The starting design is an 88-residue helical minibinder that rests its third and fourth helices against a loop-rich surface of 7-carboxy-7-deazaguanine synthase (QueE) from Hyperthermus butylicus.

Target sequence: MSRSARRKTSALNTVLRVVEVFASIQGEGPFTGTYSVFVRLAGCNLRCPFCDTRYAWSLEAGKPLGVEELVEEIARYEPSLVVITGGEPLLQRHPLNSLVEGLESLGLRVQLETNGILPAPARDEQLWRVYHVVSPKDVPVRVPGAKLHPSWVDYARATGRAWFKFLVANEQHVREVAEYVAKLGIPRSRVYIMPLTPEKLDMKELLELHSRIASLAVKWRLNFSPRLHLLVQLP

Starting binder: SDEFKKRFEEVVRKMEELIRRYEETGDEKYLEEALRLAEEAVRLARESGDPELISEALNLLAIVLFLLGRWEEADRVLEEAMKIWEEH

On binder helix 3, Ser55, Glu56 and Asn59 meet the target loop at Pro144 and Gly145, while Phe66 lies against target Leu91. On helix 4, Asp75 forms a salt bridge with target Arg47, which binder Leu78 and Met82 also touch. Every structure and outcome here comes from computation, with nothing measured in a laboratory.

## Mutant 1: Ser55Asp and Trp71Phe

Binder Ser55 touches target Pro144, and Trp71, on helix 4, rests on target Leu59. With aspartate and phenylalanine in their places, predicted affinity decreases.

Both keep their partners, but the binder shifts and its Asn59 loses a hydrogen bond to the Pro144 backbone. A charge may be poorly suited to the nonpolar proline ring, though either mutation could contribute.

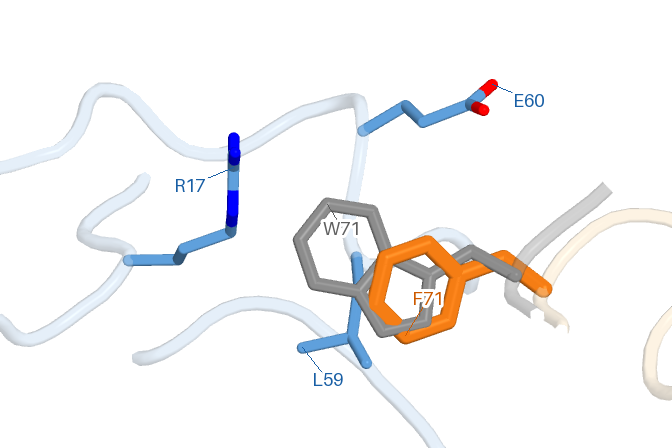
Trp71Phe is shown with the old side chain in gray, the new one in orange, and target Arg17, Leu59 and Glu60 in blue. Each close-up shows one of several predicted models, with close polar atoms joined by dashes; the description keeps to bonds found in a majority of the models.

## Mutant 2: Leu67Trp and Trp71Phe

The same change beside target Leu59 is paired with enlarging Leu67, a helix 3 residue with no consistent target contact. This mutant ranks lower than the start.

In a shifted pose, binder Trp67 and Ile63 reach target Leu118, while Met82 trades target Trp57 for Pro49. The bulky indole may win its contact at the expense of the overall fit.

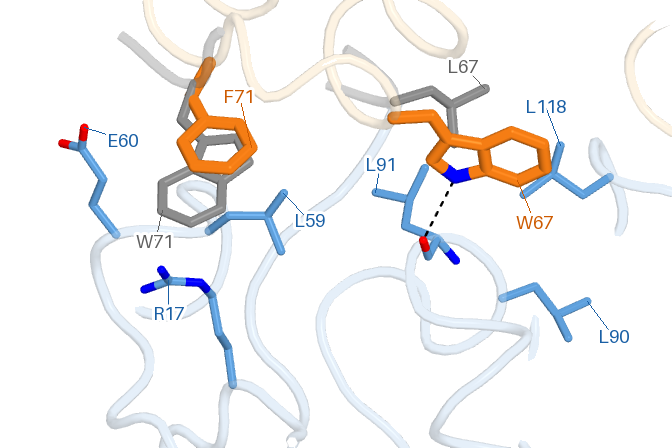
Trp71Phe and Leu67Trp appear with target Leu59, Leu91 and Leu118.

## Mutant 3: Ser55Ala and Trp71Phe

Trp71Phe, by target Leu59, now accompanies removal of the Ser55 hydroxyl beside target Pro144. Predicted affinity increases, making this the best design so far, and both mutations carry forward.

Both contacts persist as the pose shifts. Helix 1 joins in, with Glu16 hydrogen bonding to target His149 and Glu23 meeting target Arg93 and His94, although helix 4 loses a hydrogen bond to target Ser58 and contact with Trp57. Only position 55 differs from mutant 1, so alanine is favored over aspartate, plausibly because a methyl group suits proline's nonpolar ring.

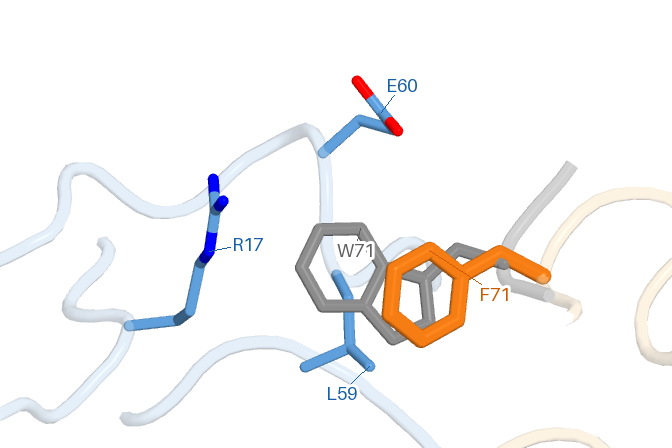
Trp71Phe is drawn beside target Arg17, Leu59 and Glu60.

## Mutant 4: Ala55Ser, Ala62Gly and Leu65Tyr

Of these helix 3 residues, only Ala55 consistently touches the target, at Pro144. The result is a large predicted loss.

The binder cannot be placed reliably, leaving no new contacts to interpret. Glycine may destabilize the helix, and tyrosine may disturb the binder's own packing.

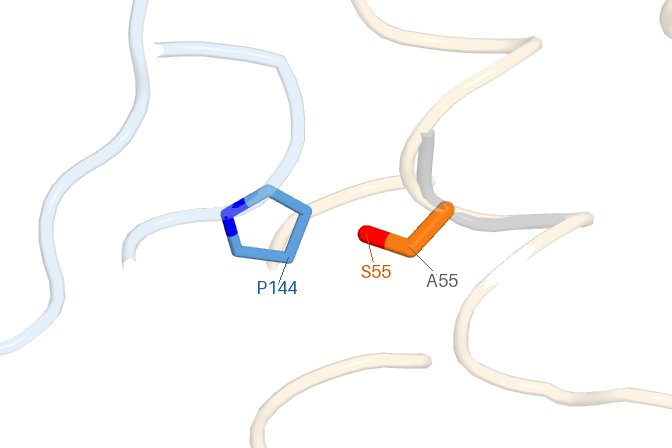
Ala55Ser is shown near target Pro144, with the old binder laid onto the new pose.

## Mutant 5: Ala55Ser and Asn59Leu

In the best design so far, Ala55 meets target Pro144, while Asn59 hydrogen bonds to the backbone of target Asn45 and touches Gly145. Replacing both sharply reduces predicted binding.

Again the binder's placement is uncertain. Leucine's side chain cannot reproduce the amide's hydrogen bond, a likely cost, although its effect is not separated from the serine's.

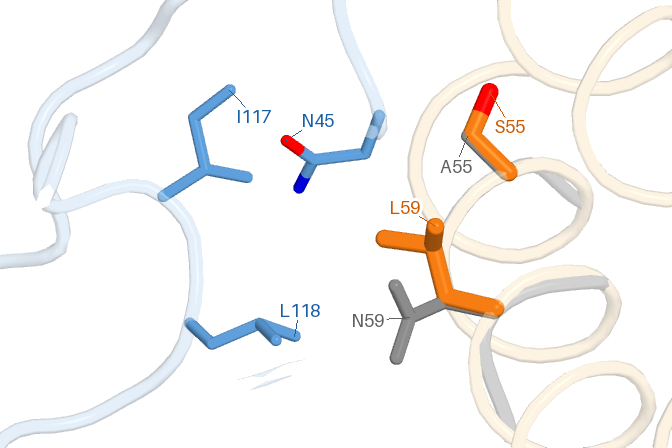
Asn59Leu and Ala55Ser appear with target Asn45, Ile117 and Leu118, with the old binder overlaid on the new pose.

## Mutant 6: Arg20Leu and Ala55Ser

Arg20, on binder helix 1, has no stable target partner, whereas Ala55 lies on target Pro144. Predicted affinity is much lower with this pair.

Ser55 still touches the proline, but helix 1 loses its hydrogen bonds to target His149 and His94. Arg20 may help position that helix indirectly.

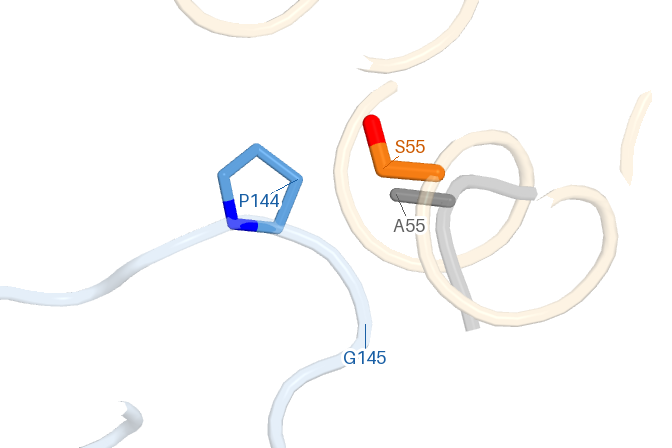
Ala55Ser is drawn with target Pro144 and Gly145.

## Mutant 7: Glu52Trp and Ala55Ser

Tryptophan replaces Glu52, a helix 3 residue without a lasting target contact, and serine again replaces the alanine on target Pro144. The mutant ranks far lower.

Trp52 reaches target Arg142 and Pro144, and Ser55 keeps its contact, but binder Glu23 leaves target Arg93. Added bulk at one edge may loosen the fit elsewhere.

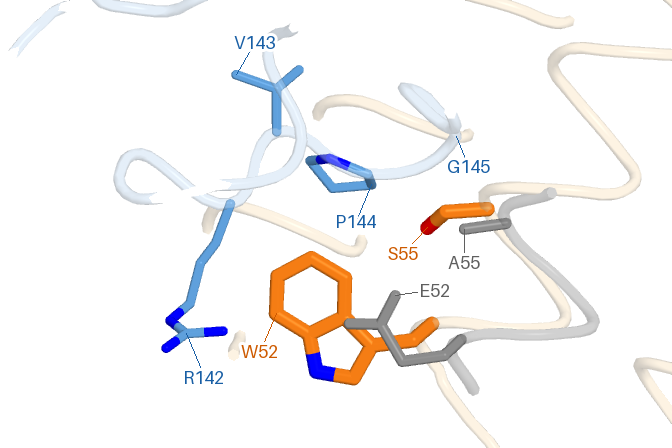
Ala55Ser and Glu52Trp are shown along target Arg142, Val143, Pro144 and Gly145.

## Mutant 8: Ala55Ser and Leu68Lys

Alongside the serine substitution at target Pro144, lysine replaces Leu68, which sits on helix 3 without regularly touching the target. Predicted affinity decreases slightly.

The contacts stay the same and do not explain the dip. Unless lysine compensates, serine costs little here, suggesting that its companion mutations contributed to the large losses in mutants 4 to 7.

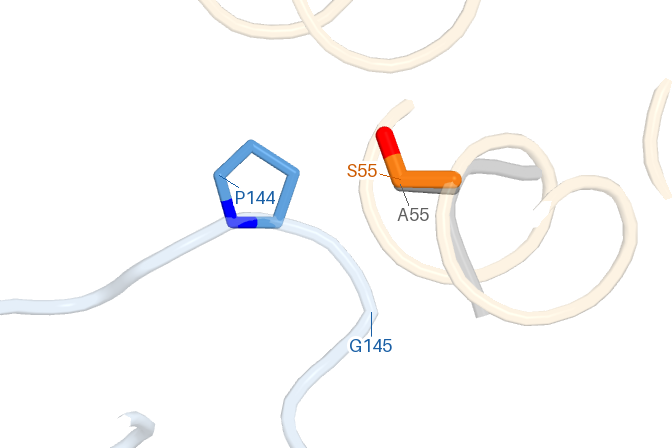
Ala55Ser appears next to target Pro144 and Gly145.

## Mutant 9: Glu16Leu, Phe71Ser and Trp85Phe

Binder Glu16 hydrogen bonds to target His149, Phe71 rests on target Leu59, and Trp85, on helix 4, spans target Pro49 and Arg142 through Pro144. Changing all three brings a large predicted gain, and this becomes the best design so far.

Leu16 only grazes target Leu118 and His149, and Ser71 just brushes target Leu59 and Glu60. Phe85 keeps only target Pro144, which binder Met82 now reaches too. Smaller side chains on helix 4 may let it settle more comfortably, but no single mutation can take the credit.

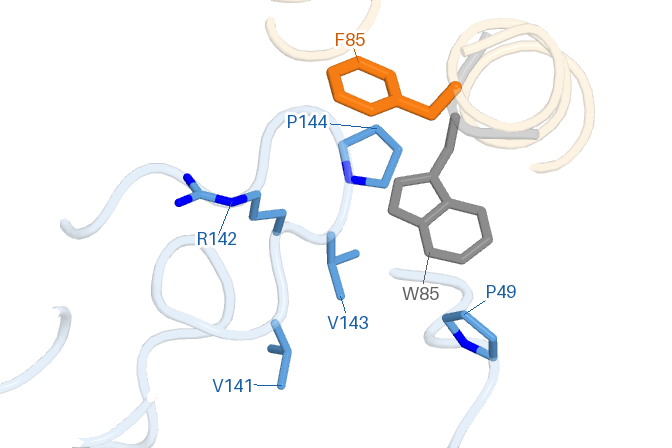
Trp85Phe is shown with target Pro49, Arg142, Val143 and Pro144.

## Mutant 10: Arg70Asp

This mutation reverses the charge of Arg70, in the loop before helix 4, where it has no persistent target contact. Predicted binding is essentially unchanged, and the mutation is not kept.

Asp70 also lacks a partner, which probably explains the tolerance. Elsewhere, binder Glu9 gains a salt bridge with target Lys147, and Tyr22 and Glu23 lean on target His94, without evident benefit.

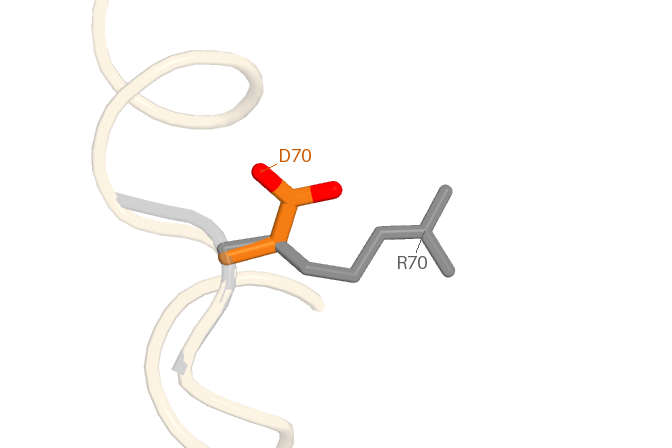
Arg70Asp is shown with no target residue close enough to draw.

## Mutant 11: Met82Leu

Met82, on helix 4, lies against target Arg47, Pro49 and Pro144. With leucine there, predicted affinity is lower.

Leu82 exchanges Pro144 for target Trp57, and the binder shifts. Helix 1 finds new contacts at target Arg3 and Pro119 but loses its hydrogen bond to His94, and binder Ile63 leaves target Leu91 and Leu118. Flexible methionine probably bridges the target loops better than shorter, branched leucine.

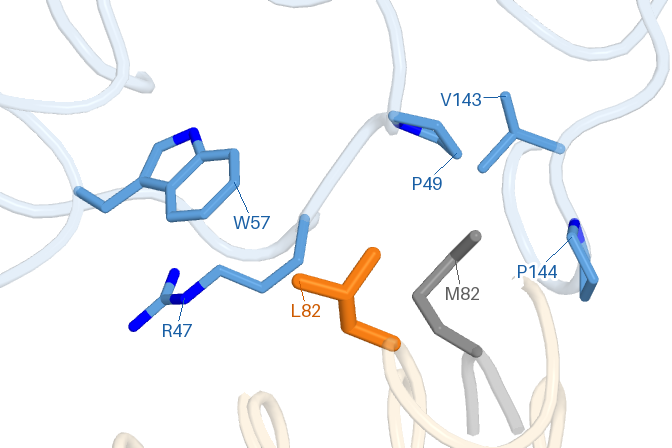
Met82Leu is drawn among target Arg47, Pro49, Trp57 and Pro144.

## Mutant 12: Leu16Glu, Ala55Ser and Ser71Phe

Binder Leu16 skims target Leu118 and His149, Ala55 sits on target Pro144, and Ser71 lightly meets target Leu59 and Glu60. Restoring earlier residues at all three greatly reduces predicted binding.

Glu16 regains its His149 hydrogen bond, Ser55 stays on Pro144, and Phe71 contacts Leu59, which binder Phe66 loses. Phe85 remains, so it is not enough to preserve mutant 9's gain in this setting.

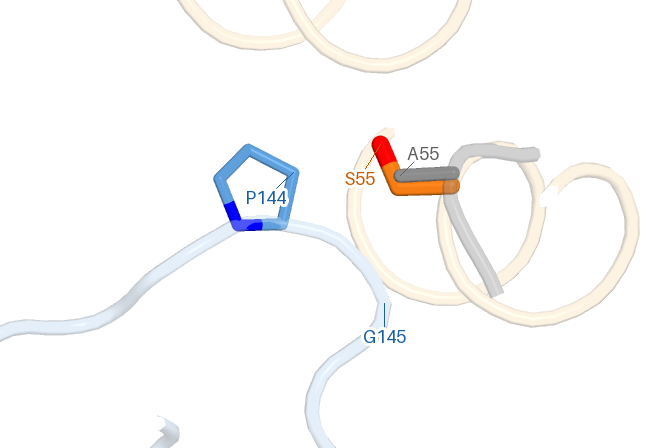
Ala55Ser is pictured beside target Pro144 and Gly145.

## Mutant 13: Ala55Ser, Ser71Phe and Phe85Trp

Binder Ala55 and Phe85 share target Pro144, while Ser71 sits at the edge of target Leu59 and Glu60. When all three are enlarged, predicted affinity decreases steeply.

Ser55 and Trp85 hold Pro144, Trp85 adds target Pro49, and Phe71 meets Leu59. The pose shifts, however, pulling binder Ile63 off target Leu91 and Leu118 and bringing binder Glu72 near target Glu60. Lost packing and charge repulsion may both contribute, and retaining Leu16 does not prevent the loss.

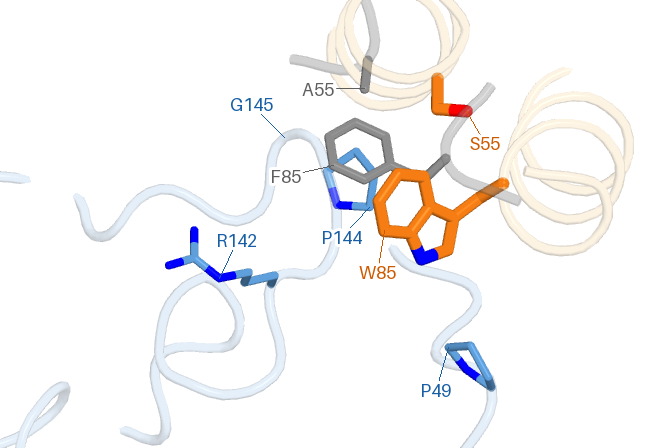
Phe85Trp and Ala55Ser appear with target Pro49, Arg142, Pro144 and Gly145.

## Mutant 14: Glu56Tyr

Glu56, on helix 3, makes only glancing contact with target Gly145 and Lys147. Predicted binding is improved with tyrosine, and the mutation is kept.

Tyr56 lies against Lys147, plausibly because an aromatic ring offers a broad surface to lysine's long side chain. Binder Asn59 adds a hydrogen bond to target Asn45 and contact with Ile117, while binder Arg20 forms a salt bridge with target Asp124.

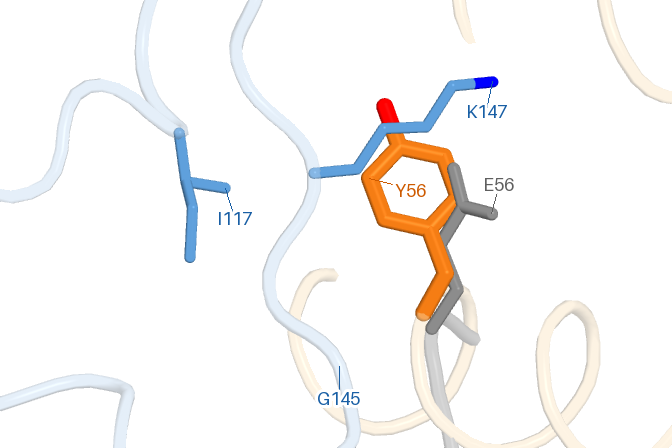
Glu56Tyr is shown with target Ile117, Gly145 and Lys147.

## The final design and what the target favors

Mutant 14 is the best overall, carrying Glu16Leu, Ser55Ala, Glu56Tyr, Trp71Ser and Trp85Phe. It ranks far higher than the start, and its interface is confidently predicted.

Final binder: SDEFKKRFEEVVRKMLELIRRYEETGDEKYLEEALRLAEEAVRLARESGDPELIAYALNLLAIVLFLLGRSEEADRVLEEAMKIFEEH

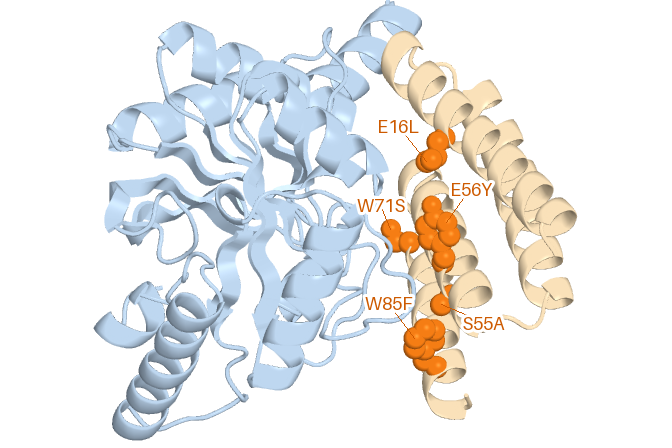
The final complex shows the target in pale blue, the binder in pale orange, and side chains that differ from the start as orange spheres.

The predictions favor nonpolar side chains around target Pro144: small Ala55, flexible Met82 and aromatic Phe85. Helix 3 also supplies Tyr56 against target Lys147, the Asn59 amide for hydrogen bonds to target Asn45, and hydrophobic Ile63 and Phe66 around target Leu91. Binder Asp75 and Leu78 engage target Arg47, and small, polar Ser71 hydrogen bonds to target Glu60. On helix 1, Arg20 pairs with target Asp124, and Glu23 meets target Arg93 and His94. Among these, Met82 and Tyr56 have the support of single mutations, while the others rest on combined changes or modelled contacts.

The predictions disfavor aspartate at 55 and leucine at 82. Less directly, they argue against serine at 55, removing the Asn59 amide or Arg20, glycine within helix 3, and bulky aromatics at 52, 65, 67 or 71. An extra contact is best judged by how the whole binder sits afterward.